# Substitutions in a minibinder against an Escherichia coli helix-turn-helix transcriptional regulator

The target was a helix-turn-helix transcriptional regulator from Escherichia coli, or possibly one domain of it.

Target sequence: MKGQTIKDVVMTINDVCELFNYTRRGVYKVMERHPDFPEPLARGHGVMLVWLKADVLAWYEIHKEELAKTRGGRGIKKCIHQK

Starting minibinder sequence: SLSEEADAFNARLLMKIIEMLEGPPKGKPPVSLKEVLRDLRPLSPDVARRIRRILEDVIAKGGTKEASRRGIGKIVQIMLDAQ

Backbone model:
């Protein structure tokens, strides 16, 4: 049970894409449309976007059905292999 | 394995840092800077020094929510880079 990693505490942009089943562009559009989307821990040139996992999960629980409907509902996973 | 133990250590340290800077969960005692600094000892001297300086900077800036979250983000980057 104690195979904890830093990914148990934080999510990168790729982790958010996987959770939402969205492309990076899709996640950025979500952020633009939702002022209540969690603030990342840091922003800036050369800085990876990272969030507290608990913040993203709480937001996702509120919005997950909306996110599924906006995608068109087919469930094709576009983000896992996105470069 | 040693890699899994190191990952678990980093995750626990990160959670402790977040508790120190943003406050503990309800019912938990506060985390002191001294306690966190002690937990940096097993890390390489360079990594420990970088994290210590970030924490001291956050505290010098008054421990504001913005300073704390920037500091946590920098520490996350250090931990991710060390993977």
């Amino acid at each position: 049970m104690k195979g904890q990693t830093i990914k148990d505490v934080v999510m990168t942009i790729n982790d958010v894409c996987e959770l939402f089943n969205y492309t990076r562009r899709g996640v950025y559009k979500v952020m633009e449309r939702h002022p209540d989307f969690p603030e990342p821990l840091a922003r800036g040139h050369g800085v990876m976007l990272v969030w507290l996992k608990a913040d993203v999960l709480a937001w996702y629980e509120i919005h997950k059905e909306e996110l599924a409907k906006t995608r068109g509902g087919r469930g094709i996973k576009k983000c896992i292999h996105q470069k | 394995s040693l890699s899994e133990e190191a990952d678990a250590f980093n995750a626990r340290l990160l959670m402790k840092i977040i508790e120190m800077l943003e406050g503990p969960p309800k019912g938990k005692p506060p985390v002191s800077l001294k306690e966190v600094l002690r937990d940096l000892r097993p890390l390489s001297p360079d990594v420990a020094r970088r994290i210590r300086r970030i924490l001291e900077d956050v505290i010098a800036k008054g421990g504001t929510k913005e300073a704390s979250r920037r500091g946590i983000g920098k520490i996350v980057q250090i931990m991710l880079d060390a993977q």

All structures and outcomes here were predicted by computation, and none was tested experimentally.

1. The first design combined Asp7Glu and Leu14Tyr in the binder's first helix. Predicted affinity fell far below that of the starting design. Binder Asp7 had rested against target Thr5, and binder Leu14 against target Ile6 and Val9, but the variant could not be placed reliably on the target. Tyrosine may have been too bulky for that aliphatic patch, although the two substitutions were not tested separately.

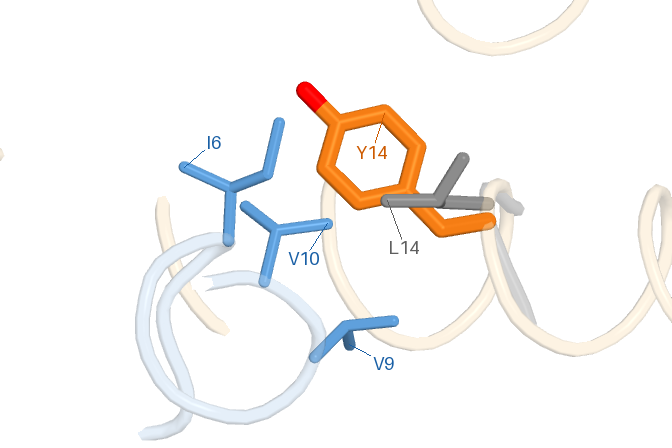
Leu14Tyr is overlaid on the earlier pose, with the old side chain in gray, the new one in orange and target Ile6, Val9 and Val10 in blue. These views use one predicted model apiece and draw its polar contacts as dashes; the text follows the consensus of the predictions, so the two can differ.

2. Glu4Thr in the first helix was paired with Leu80Ile in the fourth. By the score, this design was far inferior to the start. Binder Glu4 had made no lasting contact, whereas binder Leu80 had leaned on target Ile6, making it the likelier source of the loss. Isoleucine branches closer to the backbone than leucine and may have fitted differently, but no dependable binding mode emerged to show this.

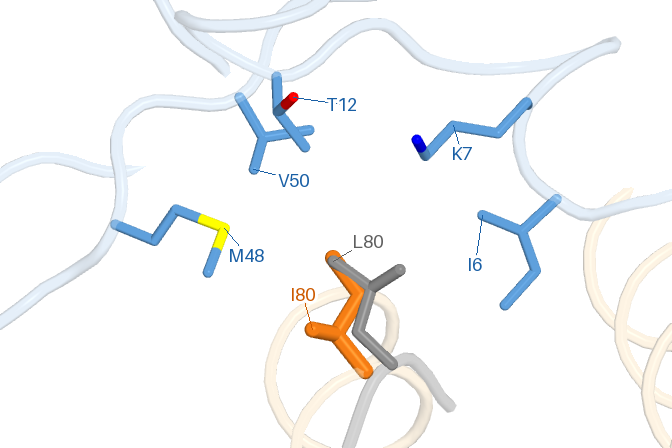
Leu80Ile is shown with target Ile6, Lys7, Thr12, Met48 and Val50.

3. Asp7Ser, Arg69Tyr and Leu80Asp went into the starting design together, and predicted affinity dropped sharply. In the binder's fourth helix, Arg69 had hydrogen-bonded to the backbone of target Glu39, lain against target Leu41 and formed a salt bridge with target Asp55. Tyrosine could not supply that charge, and aspartate at position 80 was presumably a poor partner for nonpolar target Ile6. The variant's placement was too uncertain to check either idea.

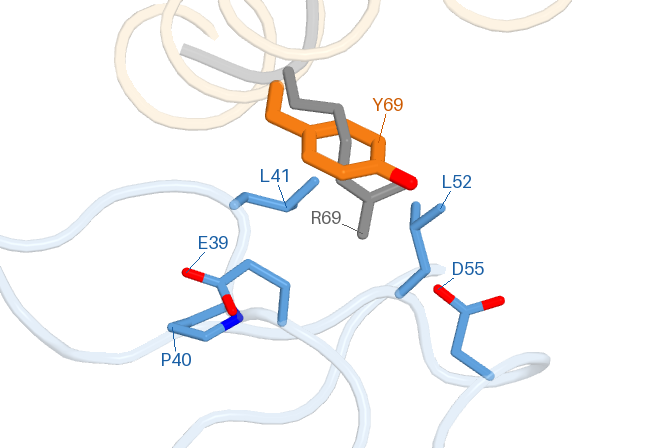
Arg69Tyr is overlaid on the earlier pose beside target Glu39, Pro40, Leu41, Leu52 and Asp55.

4. This design carried Ala8Ile, Ala11Leu and Leu14Glu, all in the first helix. It was much inferior by the score, leaving the start as the best design so far. Binder Ala8 had shared a backbone hydrogen bond with target Gln4, and binder Ala11 had sat against target Thr5. No trustworthy complex was predicted afterward. Larger side chains may have prevented that close approach, while binder Glu14 would have brought charge to a nonpolar patch.

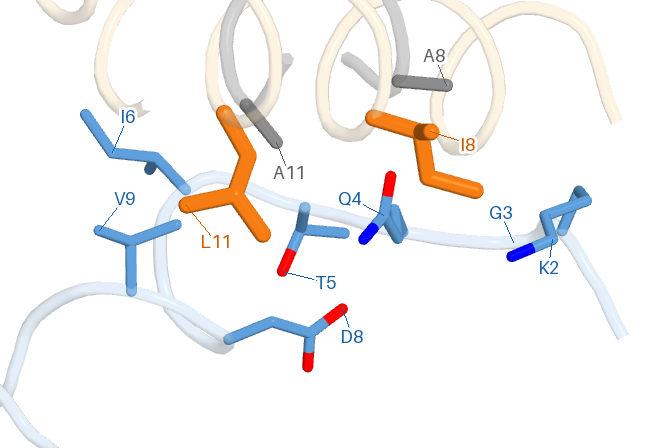
Ala11Leu and Ala8Ile are overlaid on the earlier pose near target Gly3, Gln4, Thr5, Ile6 and Val9.

5. Glu4Pro was combined with Arg69Gln. Predicted affinity rose greatly over the start, and both substitutions were carried forward. Binder Pro4 only grazed target Gln4. Binder Gln69 gave up the salt bridge to target Asp55, but hydrogen-bonded to target Glu39 and the backbone of Pro40 while lying against Leu41, Ala42 and Arg43. The binder also shifted: its Leu14 moved from target Val9 to Val10, its Ile18 reached target Leu41, and its Val76 left target Val10. An amide that can both donate and accept hydrogen bonds plausibly suited this target loop, though proline may also have contributed.

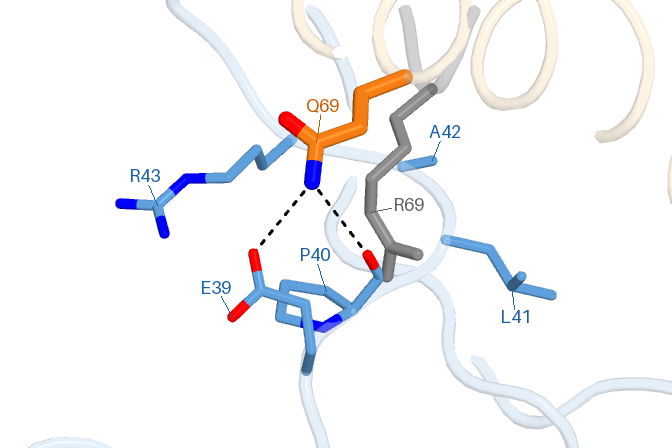
Arg69Gln is shown with target Glu39 through Arg43, with the old binder laid onto the new pose.

6. Ala11Gly, Glu22Asn and Leu80Arg were added to design 5, giving a result far inferior by the score. Binder Ala11 had nestled against target Thr5 and Ile6, whereas glycine made a backbone hydrogen bond to target Gln4, and neighboring contacts rearranged. Binder Leu80 had covered target Ile6, Lys7 and Met48, but arginine merely brushed target Thr12 and Met48. Binder position 22 stayed marginal, so lost nonpolar packing at the other two sites seemed the likelier cause.

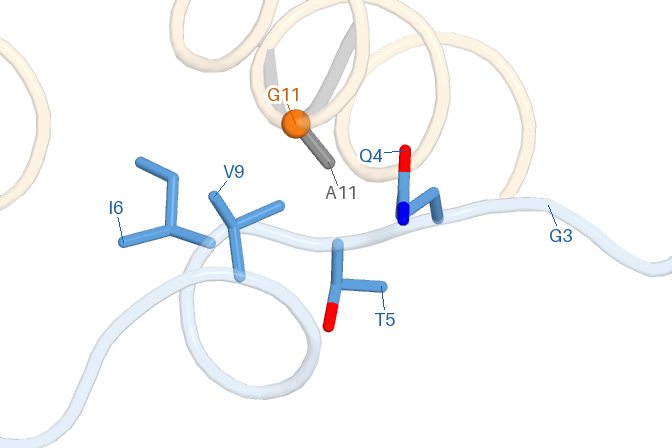
Ala11Gly is shown with target Gly3, Gln4, Thr5, Ile6 and Val9.

7. With Gln69Trp and Arg70His in the fourth helix, predicted affinity fell steeply from design 5. Binder Gln69 had hydrogen-bonded to target Glu39 and Pro40, while binder Arg70 had bonded to the backbone of target His45 and touched target Val47. The variant had no well-defined position on the target. A large indole probably could not reproduce the amide's bonding, though histidine may have shared the blame.

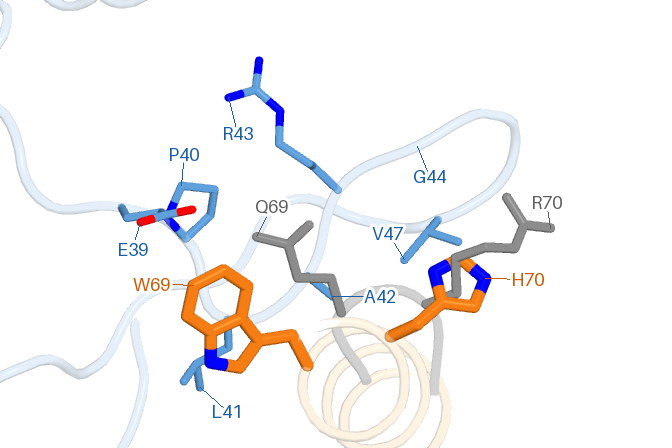
Gln69Trp and Arg70His appear beside target Glu39 through Gly44 and Val47.

8. Ala8Leu and Ile18Leu placed two leucines in the first helix. The score rated this design far inferior to design 5. Binder Leu8 lost alanine's backbone hydrogen bond to target Gln4 and scarcely reached that residue. Binder Leu18 still met target Leu41, but binder Leu14 parted from target Val10. The missing bond suggested that bulk at position 8 hindered the approach of the two backbones.

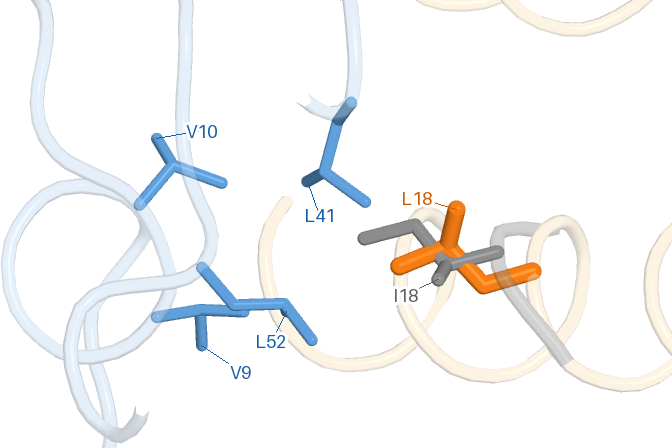
Ile18Leu is shown with target Val9, Val10, Leu41 and Leu52.

9. Phe9His, Val47Asp and Arg70Tyr changed the binder's first, third and fourth helices, respectively. This design was superior to design 5 by the score and became the best design so far, with all three retained. Binder positions 9 and 47 had no persistent target contact before or after. Binder Tyr70 stayed against target Val47 but lacked arginine's hydrogen bond to target His45. Meanwhile, binder Lys65 gained a salt bridge with target Glu39, and binder Lys74 reached target Val47. These indirect gains may explain the improvement, which could not be assigned to one substitution.

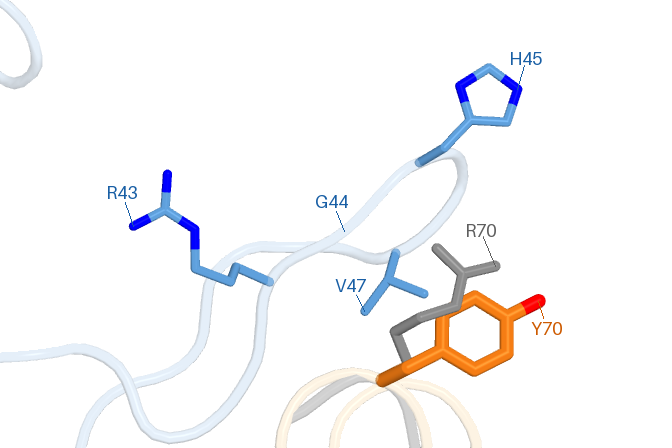
Arg70Tyr is shown with target Arg43, Gly44, His45 and Val47.

10. Ala11Leu and Met15Ser were introduced into design 9, and predicted affinity fell a long way. Binder Ala11 had fitted against target Thr5 and Ile6, and binder Met15, one helical turn along, against target Val9 and Leu52. The new complex was too uncertain to interpret. Leucine may have crowded the first site, while small, polar serine may have left the second uncovered.

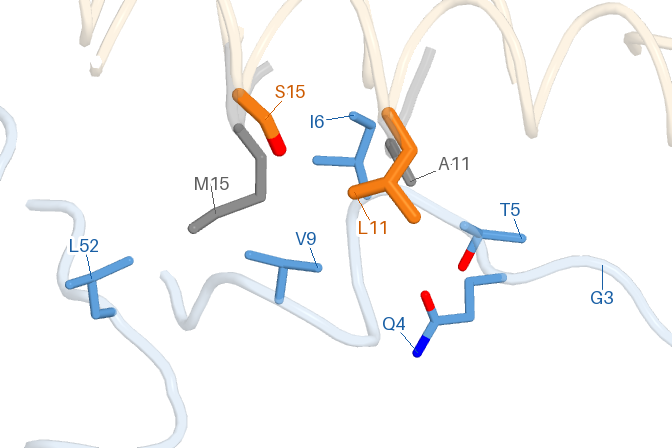
Ala11Leu and Met15Ser appear with target Gly3 through Ile6, Val9 and Leu52.

11. Pairing Ala11Phe with Gln77Tyr gave a design much inferior to design 9 by the score. Binder Gln77, in the fourth helix, had lain against target Met48, and the variant found no convincing binding mode. An aromatic ring was probably hard to accommodate where alanine's methyl group had met target Thr5 and Ile6, although tyrosine's part remained unknown.

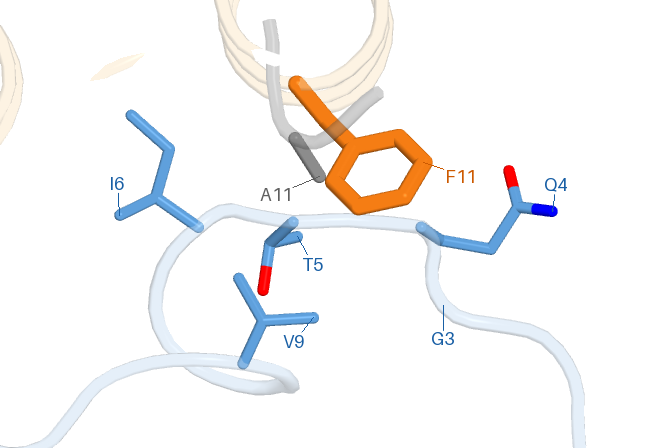
Ala11Phe is shown with target Gly3, Gln4, Thr5, Ile6 and Val9.

12. Asp7Gln and Gly71Ala left predicted affinity essentially unchanged, so design 9 was kept. Binder Gln7 rested on target Thr5 just as aspartate had, and binder position 71, in the fourth helix, made no stable target contact with either residue. Target Glu39 lost its packing with binder Lys65 and its hydrogen bond with binder Gln69, at no evident net cost. A negative charge at binder position 7 therefore appeared dispensable.

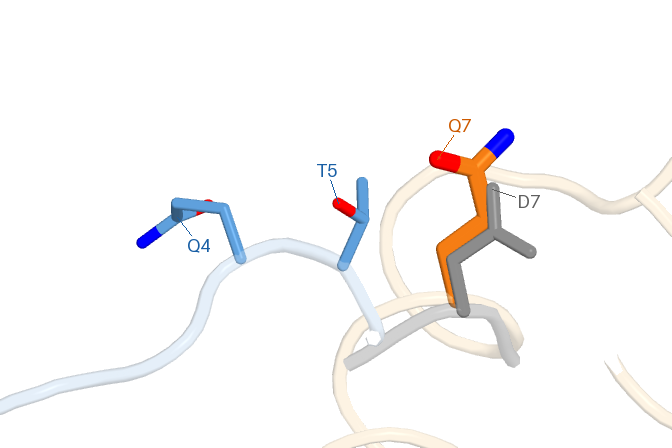
Asp7Gln is shown beside target Gln4 and Thr5.

13. Ile18Phe was tried with Gln69Asp. Relative to design 9, predicted affinity fell heavily. Binder Phe18 preserved the contact with target Leu41, but binder Asp69 lost glutamine's hydrogen bonds and touched only target Ala42. Binder Lys65 also lost its salt bridge to target Glu39, and binder Leu14 its contact with target Val10. Aspartate may have been too short, or repelled by target Glu39, though phenylalanine could also have disturbed the fit.

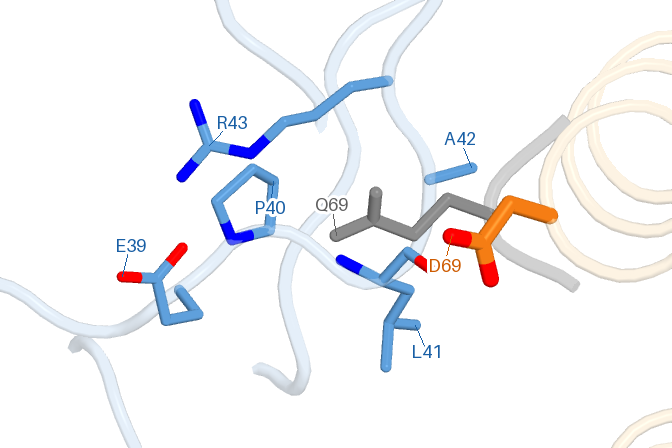
Gln69Asp is shown with target Glu39, Pro40, Leu41, Ala42 and Arg43.

14. Asp7Leu, Ala11Trp and Gln83Trp were made together. By the score, the design was far inferior to design 9. Binder Asp7 had contacted target Thr5, binder Ala11 had met both Thr5 and Ile6, and the binder's terminal Gln83 had skimmed the same pair. The variant could not be positioned with confidence. All three substitutions added bulk around one short stretch of the target, so crowding was a reasonable inference.

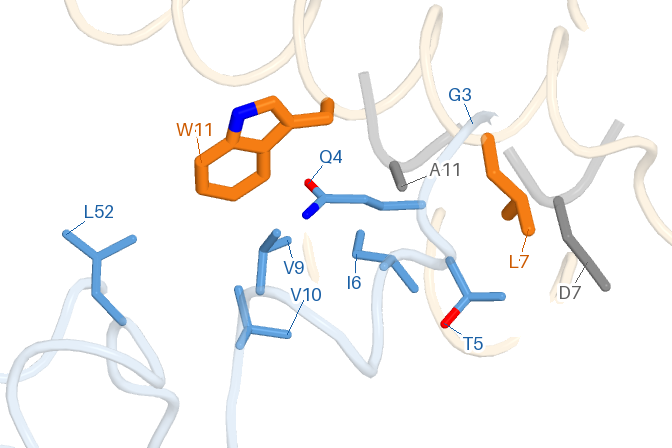
Ala11Trp and Asp7Leu appear with target Gly3 through Ile6, Val9, Val10 and Leu52.

15. Gln77Arg and Leu80Lys put two positive charges on the fourth helix, and predicted affinity sank far below that of design 9. Binder Arg77 kept only a glancing contact with target Met48. Binder Lys80 still met target Ile6 but exchanged target Lys7 and Met48 for Thr12, and binder Lys74 separated from target Val47. Charged side chains seemed poorly matched to this largely nonpolar surface.

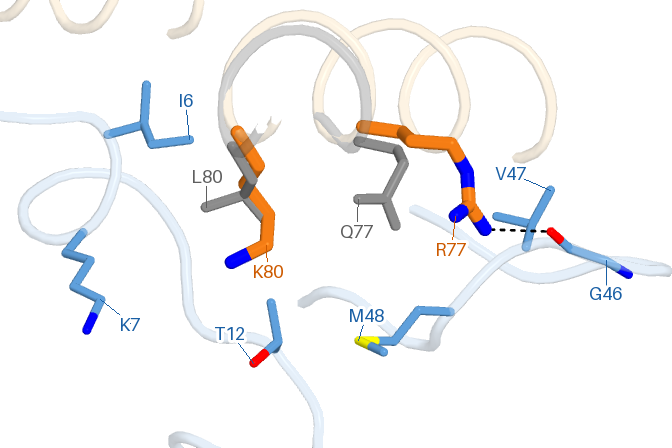
Leu80Lys and Gln77Arg are shown with target Ile6, Lys7, Thr12, Gly46, Val47 and Met48.

16. Ser68Trp and Tyr70Ser, both in the fourth helix, scored about level with design 9 and were not adopted. Binder position 68 only brushed target Leu41, whether serine or tryptophan. Binder Ser70 replaced tyrosine's packing on target Val47 with faint contacts to target Arg43 and Val47. Binder Met15 also left target Leu52, and contacts with target Glu39 thinned. The contacts did not explain why these losses cost so little.

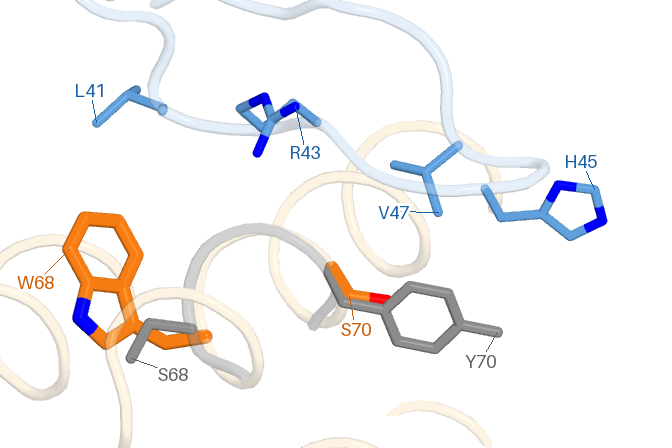
Tyr70Ser and Ser68Trp appear with target Leu41, Arg43, His45 and Val47.

Design 9 ranked best overall and was far superior to the start by the score. It carried Glu4Pro, Phe9His, Val47Asp, Arg69Gln and Arg70Tyr, and its interface was predicted with confidence.

Final minibinder sequence: SLSPEADAHNARLLMKIIEMLEGPPKGKPPVSLKEVLRDLRPLSPDDARRIRRILEDVIAKGGTKEASQYGIGKIVQIMLDAQ

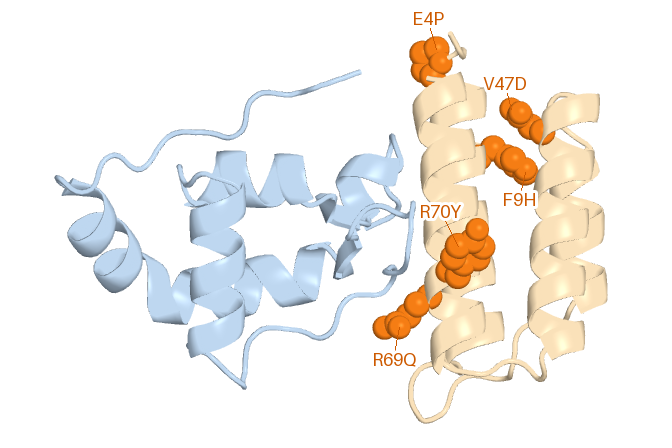
The whole final complex is shown with the target in pale blue, the binder in pale orange and the side chains that differ from the start as orange spheres.

The predictions favored a binder that engaged this target through its first and fourth helices. Because every design changed several residues, the preferences at single positions remained inferences. On the first helix, they favored alanine at positions 8 and 11, close to target Gln4, Thr5 and Ile6. Every design with a larger residue at either site fared much worse, as did the one with glycine at 11. Farther along, nonpolar binder Leu14, Met15 and Ile18 covered target Ile6, Val9, Val10, Leu41 and Leu52.

On the fourth helix, the predictions favored glutamine at position 69, hydrogen-bonding to the target loop at Glu39 and Pro40, and leucine at 80, against target Ile6, Lys7 and Met48. Binder Ile72, Val76 and Met79 added nonpolar packing, binder Lys74 and Gln77 met target Val47 and Met48, and binder Lys65 paired with target Glu39. Binder positions 7, 68, 70 and 71 tolerated at least some change. The choices to avoid, by these predictions, were added bulk at 8 or 11, polar or charged residues at 14 or 15, aromatic or acidic residues at 69, and charge or even isoleucine at 80.